# Reading the edits: a nanobody against a pectinesterase inhibitor domain

The target is a pectinesterase inhibitor domain-containing protein from the plant order Lamiales, and the sequence used may be just one domain of it.

Target sequence: MNAGISNATNTRKHIETLLRKSRDVKGAVHECKLSYESVIGSLNSALSEVRDDKEYLTATYDLKIASTDNIERCAKAVASGKVKDETILSGNKVVPIFGMSAYNAVDKLMH

The site of interest is mostly helical, running from Ser48 to Asp69 and from Tyr103 to His111, with a short loop at Lys54 and Glu55. The binder is a 123-residue nanobody, numbered sequentially rather than by an antibody scheme.

Starting sequence: QVQLVESGGGLVQAGGSLRLSCAASESLSSNMAVGWFRQAPGPEREFVATIFMGDDWTYYRNSVKGRFTISRDNAKNTVYLQMNNMKPEDTAVYYCAAWNVYERRGLDDYAYWGQGTQVTVSS

In silico complex, binder last:
Amino acid sequence: MNAGISNATNTRKHIETLLRKSRDVKGAVHECKLSYESVIGSLNSALSEVRDDKEYLTATYDLKIASTDNIERCAKAVASGKVKDETILSGNKVVPIFGMSAYNAVDKLMH
Amino acid sequence: QVQLVESGGGLVQAGGSLRLSCAASESLSSNMAVGWFRQAPGPEREFVATIFMGDDWTYYRNSVKGRFTISRDNAKNTVYLQMNNMKPEDTAVYYCAAWNVYERRGLDDYAYWGQGTQVTVSS
Repeated sequence: MNAGISNATNTRKHIETLLRKSRDVKGAVHECKLSYESVIGSLNSALSEVRDDKEYLTATYDLKIASTDNIERCAKAVASGKVKDETILSGNKVVPIFGMSAYNAVDKLMH
Repeated sequence: QVQLVESGGGLVQAGGSLRLSCAASESLSSNMAVGWFRQAPGPEREFVATIFMGDDWTYYRNSVKGRFTISRDNAKNTVYLQMNNMKPEDTAVYYCAAWNVYERRGLDDYAYWGQGTQVTVSS
């Protein structure tokens, strides 16, 4: 879970740098910024729910959202805006892998 | 305060079907989840199925996957549990519960619970 948060945070920081440097990518890259803010929020919520609250049902939902819905927002923006930034593309592949690994671990705890 | 009322319980033969309803006293926000839980004599209350109101994502106990379907009708503020191919081990009091996904409390302390409906599956 922490490795996924670190990767998503690094991707968000890169996106913020792109937004400062270029007007040419504003729409699609801005959507990815919002997407990764949601990813980080969902991953942090899942961590707290497992460690602090023992709320495993809610944690599975947060991990699913972080791995699929939140990433899909950026992936769609990348496709339509023809974004070629390799850091964003890599984050969209790697972050769901971490999220689904954590999802599977929590799912096993519930069964 | 949300009030939940279960209905649709009863007696059914093995292999039969029942549909449970969980009517909420007011519209449930997209931050909420609704789940079905059951209590048989002896063992603790167990999770059955959950629907998350924000995107209709569902999650099921493994023993009911493929047989039970949770769904909702927003116009009626009602969540349903369709139970097909029922087995005697499904016999229990079924409870619905609703909780805010963003609250950091255990379900027993924070969730809104209905009073339960009896489901009995005869062999």

All structures and binding outcomes here come from prediction, and none is measured in the laboratory. Each candidate is compared with the parent, the best design up to that point. The first parent is the starting design, which has no reliably predicted placement on the target.

## 1. W57Y and V101T

Binder Trp57 in CDR2 becomes a smaller aromatic, and Val101 in CDR3 becomes polar. Neither has defined contacts in the parent.

The candidate ranks about level, and the parent stays. Tyr57 hydrogen-bonds to target Ser90 and rests against Lys93, outside the site, while Thr101 finds no lasting partner. Acquiring contacts need not improve a design.

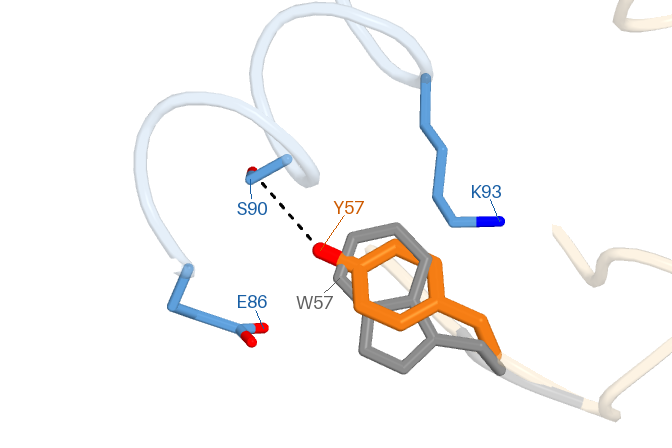
W57Y near target Glu86, Ser90 and Lys93, with the old binder overlaid on the new pose; in close-ups, old side chains are gray, new ones orange and target residues blue. Dashes in these pictures mark polar contacts in a single prediction; the description keeps to bonds found in a majority of the models.

## 2. F52I

Binder Phe52 in CDR2, also without known partners, trades its ring for a branched aliphatic chain.

This edit is expected to hurt. The binder's placement remains uncertain, so contacts cannot explain the drop.

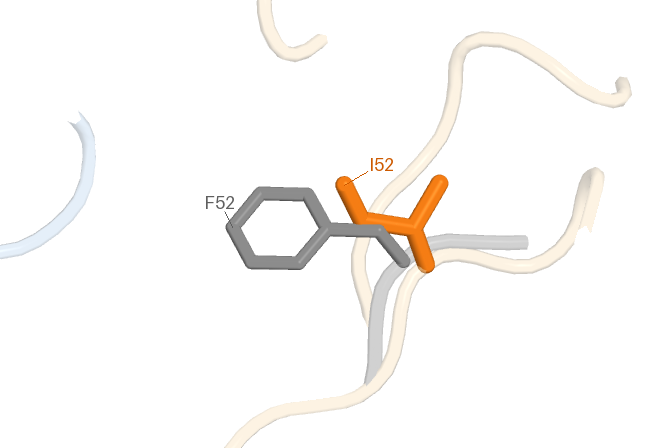
F52I with the old binder overlaid on the new pose, and no target residue near enough to draw.

## 3. W57E and W99Y

Two binder tryptophans change, in CDR2 and CDR3, while the parent still offers no contacts to inspect.

The candidate ranks lower and is likewise not placed reliably. Losing aromatic surface may matter, but the edits cannot be separated.

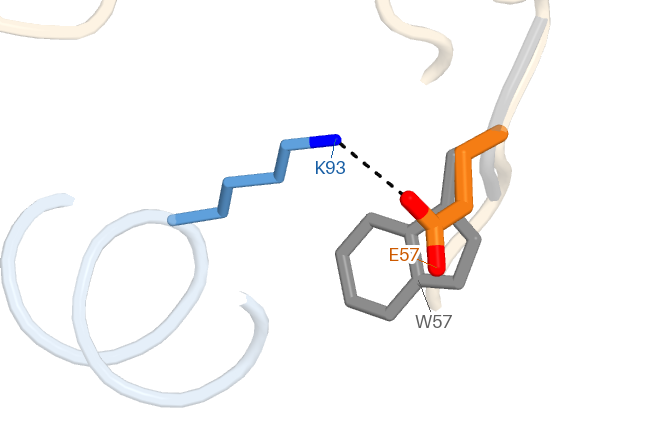
W57E near target Lys93, with the old binder overlaid on the new pose.

## 4. G54A and V101I

Binder Gly54 in CDR2 and Val101 in CDR3, neither with established contacts, each gain a carbon.

The result is a better predicted binder, and it becomes the parent. It now takes a defined position, with Ile101 against target Tyr61 and Ala54 grazing the same residue. Isoleucine may supply useful nonpolar surface, and alanine may stiffen CDR2, but neither can be credited alone.

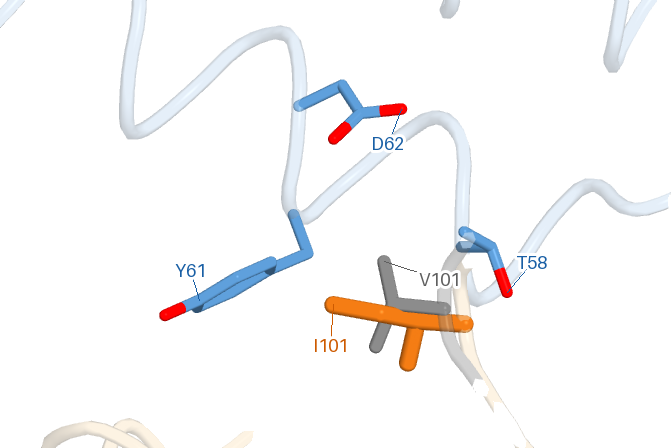
V101I beside target Thr58, Tyr61 and Asp62.

## 5. Y110K

Binder Tyr110 in CDR3 only brushes target Glu55. The edit replaces its ring with a flexible, positively charged chain.

The modelled interaction gets much stronger, and Lys110 is carried forward. The lysine itself makes no persistent contact. Elsewhere, binder Arg105 now lies against target Asp53 and hydrogen-bonds to its backbone, and the backbone of binder Asp108 bonds to Glu55. Binder Tyr59 loses contact with target Met110. Plausibly, added positive charge or reduced bulk lets CDR3 settle against this acidic patch.

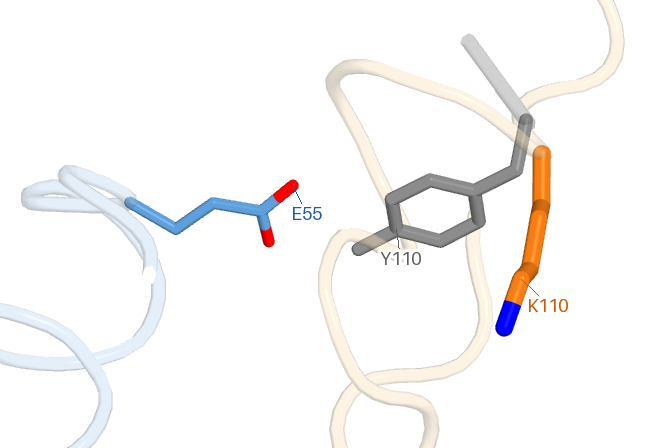
Y110K beside target Glu55.

## 6. R105A

Binder Arg105 in CDR3, which leans on target Asp53 and bonds to its backbone, is cut back to alanine.

The candidate ranks far lower, and its placement becomes uncertain. Alanine has neither the reach nor the charge of arginine, and either could matter beside an acidic surface.

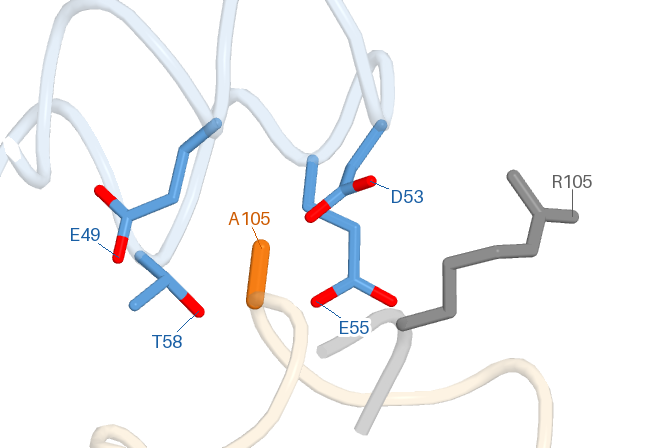
R105A overlaid on the parent's pose, with target Glu49, Asp53, Glu55 and Thr58.

## 7. M53L

Binder Met53 in CDR2 has no consistent contact with the target. Leucine is a similarly sized hydrophobic replacement.

Predicted binding is essentially unchanged, so methionine stays. Leu53 does not engage the target either, which probably explains the indifference.

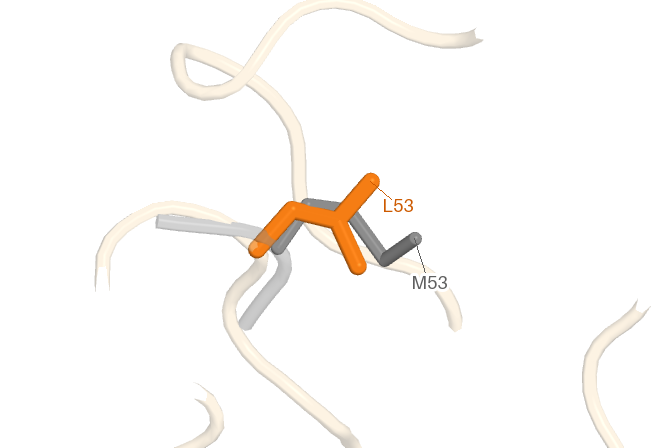
M53L, with no target residue near enough to draw.

## 8. T50I

Binder Thr50 in CDR2 makes only glancing contact with target Leu57. Isoleucine is larger and lacks the hydroxyl.

This is a far poorer predicted binder, with no dependable docking position. Although a hydrophobic residue beside leucine looks attractive, there may be no room for it, or the hydroxyl may support the binder's own structure.

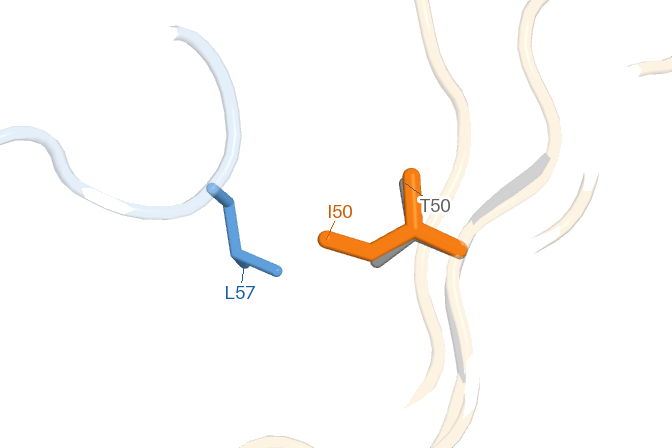
T50I overlaid on the parent's pose, with target Leu57.

## 9. A54F and I101D

Binder Ala54 skims target Tyr61, while Ile101 sits against Thr58 and Tyr61. The edits add a ring to CDR2 and a negative charge to CDR3.

Together they are expected to hurt badly, and no clear pose survives. Phenylalanine could crowd Tyr61, and aspartate would be costly to bury there. Either might be responsible.

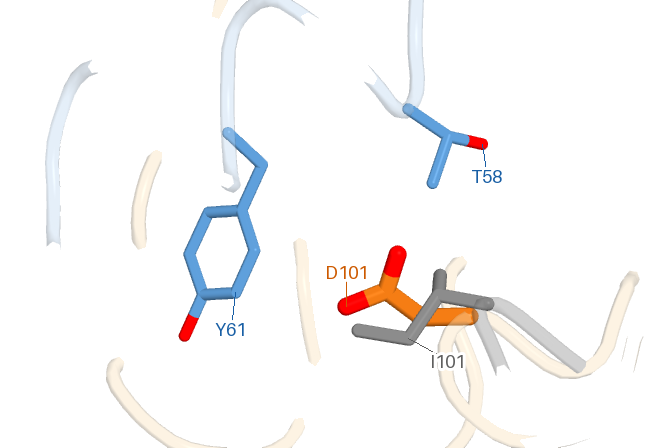
I101D overlaid on the parent's pose, with target Thr58 and Tyr61.

## 10. F52S and Y59F

Both edits fall in CDR2. Binder Phe52 rests on target Tyr61. Binder Tyr59 contacts target Leu57, Thr60, Asp107 and His111, and hydrogen-bonds to Asp107.

The ranking falls sharply, and the complex is no longer reliably predicted. One edit removes a packing ring and the other a hydroxyl suited to bonding with a carboxylate. Their separate costs are unknown.

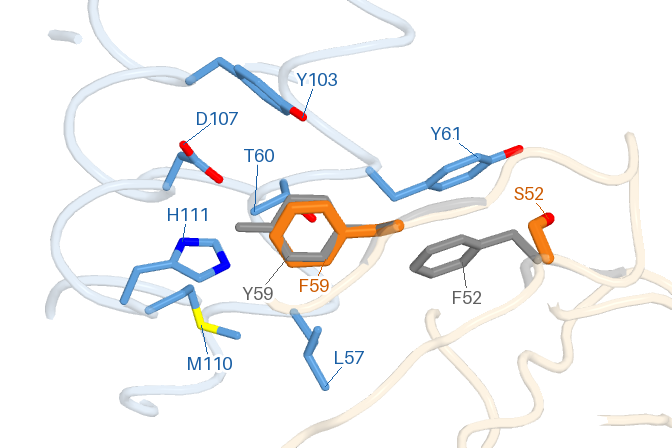
F52S and Y59F overlaid on the parent's pose, with target residues including Leu57, Tyr61 and Asp107.

## 11. T50L and L107Y

Binder Thr50 lightly touches target Leu57, and Leu107 in CDR3 hydrogen-bonds through its backbone to target Glu55. Both side chains grow.

The modelled interaction gets much weaker, leaving the pose undefined. This fits the idea from T50I that position 50 needs a small or polar residue, though Tyr107 may also contribute.

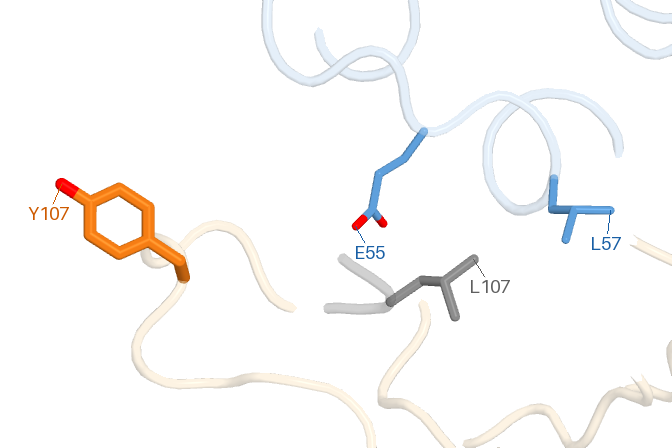
L107Y overlaid on the parent's pose, with target Glu55 and Leu57.

## 12. W57D

In the current parent, binder Trp57 spreads across target Thr60, Tyr61, Lys64 and Tyr103. Aspartate replaces it with a short, charged group.

The candidate ranks far lower and cannot be placed with confidence. Even with Lys64 nearby, a carboxylate apparently cannot replace broad aromatic packing. That fits the earlier candidates, in which tyrosine here accompanied no change and glutamate a decline, although both were paired edits on another parent.

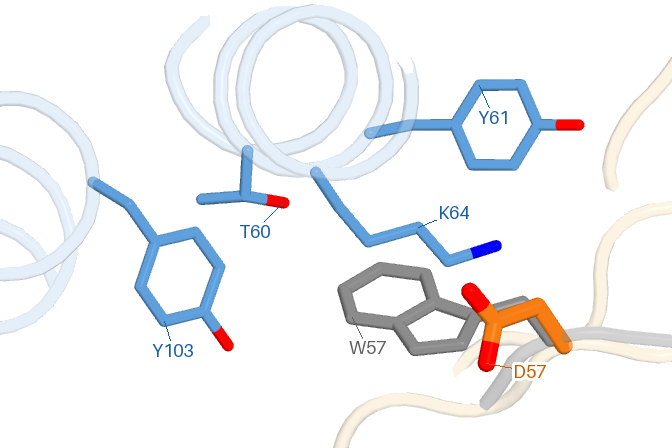
W57D overlaid on the parent's pose, with target Thr60, Tyr61, Lys64 and Tyr103.

## 13. R105Y and G106A

Binder Arg105 contacts target Asp53, and neighboring Gly106 makes a backbone hydrogen bond to target Glu55. The edits remove a charge and restrict the CDR3 backbone.

A much poorer predicted binder results, without a settled pose. Either change could disturb the loop.

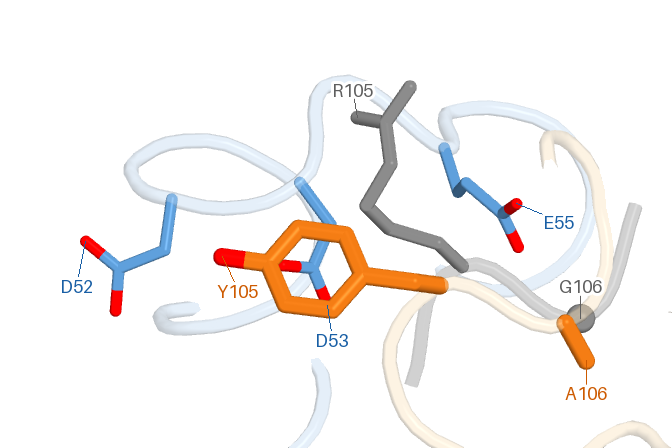
R105Y and G106A overlaid on the parent's pose, with target Asp52, Asp53 and Glu55.

## 14. R105Y

Now binder Arg105, with its packing and backbone bond to target Asp53, changes alone.

The edit is expected to hurt greatly, and the placement is again uncertain. It is therefore enough to account for the previous decline. Since alanine and tyrosine both fare badly, this parent probably needs arginine's charge or bonding geometry more than its bulk.

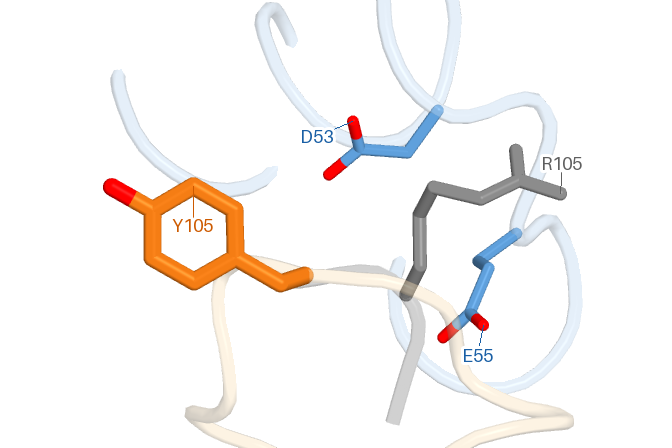
R105Y overlaid on the parent's pose, with target Asp53 and Glu55.

## 15. L107V

Binder Leu107, whose backbone bonds to target Glu55, becomes shorter and branches nearer the main chain.

The candidate ranks lower. Val107 keeps that bond and binder Tyr59 regains target Met110, but binder Arg105 loses its bond to the Asp53 backbone. Leucine's shape may help hold its CDR3 neighbors in position.

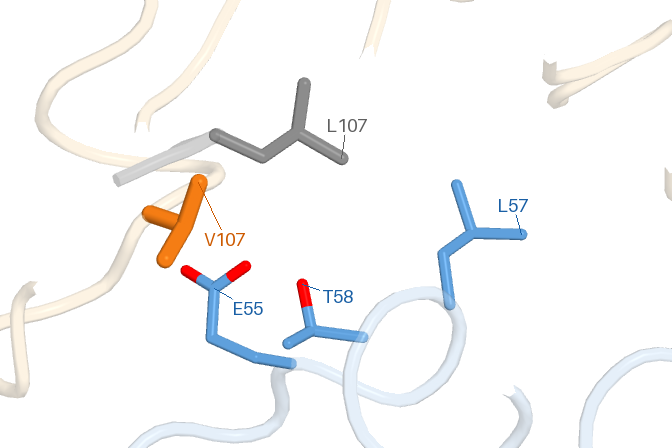
L107V beside target Glu55, Leu57 and Thr58.

## 16. L107R

The same binder leucine, backbone-bonded to target Glu55, becomes a long, positively charged arginine.

The modelled interaction weakens greatly. The binder shifts, and Arg107 only grazes Glu55. Binder Arg104 loses its salt bridge to target Asp53, Arg105 its bond to the Asp53 backbone, and Asp108 its backbone bond to Glu55. The loop's shape seems to matter more here than charge complementarity.

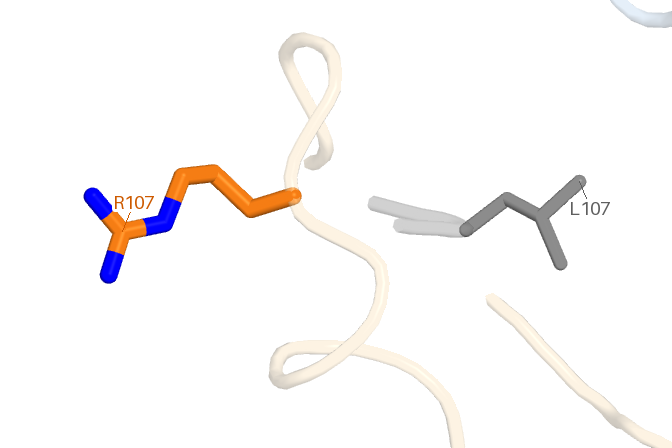
L107R with the old binder overlaid on the new pose, and no target residue near enough to draw.

## 17. L107K

Lysine, with its smaller charged tip, replaces binder Leu107 at the backbone contact with target Glu55.

This candidate ranks far below the parent and has no trustworthy pose. Shorter, aromatic and charged replacements have all accompanied declines, suggesting that leucine's particular size and hydrophobicity support CDR3.

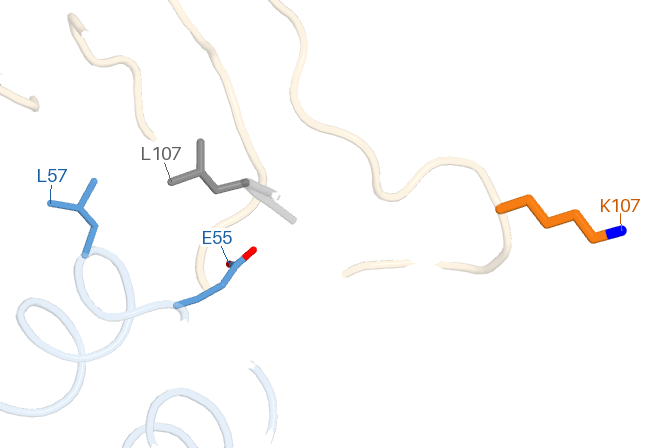
L107K overlaid on the parent's pose, with target Glu55 and Leu57.

## 18. G106R

Binder Gly106 in CDR3 has no side chain and bonds through its backbone to target Glu55. Arginine adds bulk and positive charge.

The candidate ranks higher and becomes the parent. Arg106 only brushes target Asp53 and Lys54, but the contacts around it rearrange. Binder Arg104 now lies against target Ser48 and bonds to its backbone, and binder Phe52 reaches target Thr58. Meanwhile, Arg105 lets go of Asp53, and Leu107 loses its backbone bond to Glu55. The gain probably reflects a reseated loop, perhaps helped by extra charge near the acidic patch.

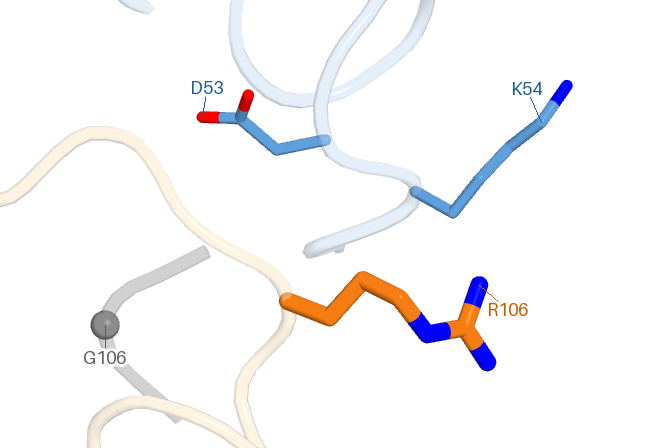
G106R near target Asp53 and Lys54, with the old binder overlaid on the new pose.

## The resulting design

The best design carries G54A, V101I, G106R and Y110K. It ranks far above the start, and its interface is predicted with confidence.

Final sequence: QVQLVESGGGLVQAGGSLRLSCAASESLSSNMAVGWFRQAPGPEREFVATIFMADDWTYYRNSVKGRFTISRDNAKNTVYLQMNNMKPEDTAVYYCAAWNIYERRRLDDKAYWGQGTQVTVSS

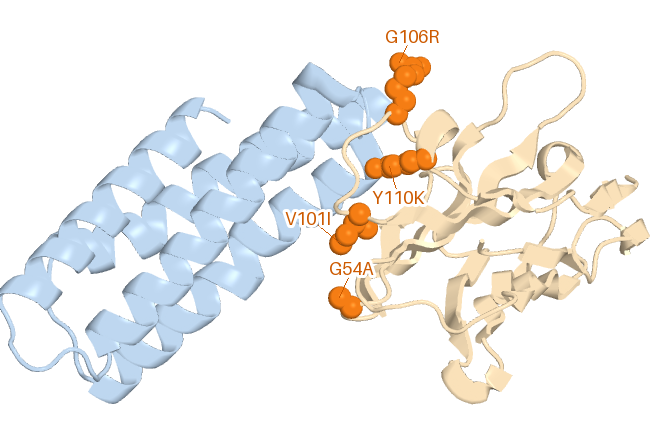
The final complex, with the target pale blue, the binder pale orange and side chains that differ from the start as orange spheres.

## What this target wants from a binder

The predictions favor aromatic and hydrophobic cover over target Leu57, Thr58 and Tyr61. Binder framework residues Phe37 and Phe47 join Tyr59 and Trp99 around Leu57. Phe52 and Ile101 cover Thr58 and Tyr61, and Trp57 spans Thr60, Tyr61, Lys64 and Tyr103. Of these, only Trp57 is changed alone in a parent with a defined pose.

Polar groups complete this surface. Binder Tyr59 hydrogen-bonds to target Asp107, Trp99 to Thr58, and the Asn62 backbone to His111. Binder Asp55 bonds to target Tyr61 and forms a salt bridge with Lys64, although it lies near the like-charged Asp69.

At the acidic patch, the predictions favor well-placed positive charge in CDR3. In the final model, binder Arg104 forms a salt bridge with target Asp53, and Lys110 forms one with Glu55. Arginine is also preferred at binder positions 106 and 105, though the evidence for 105 predates the loop's rearrangement.

The predictions argue against replacing binder Leu107, even with a positive residue, against larger hydrophobic residues at position 50, and against an acidic residue at 57. Paired edits also caution, less firmly, against bulk at 54, negative charge at 101, and removing the ring at 52 or the hydroxyl at 59.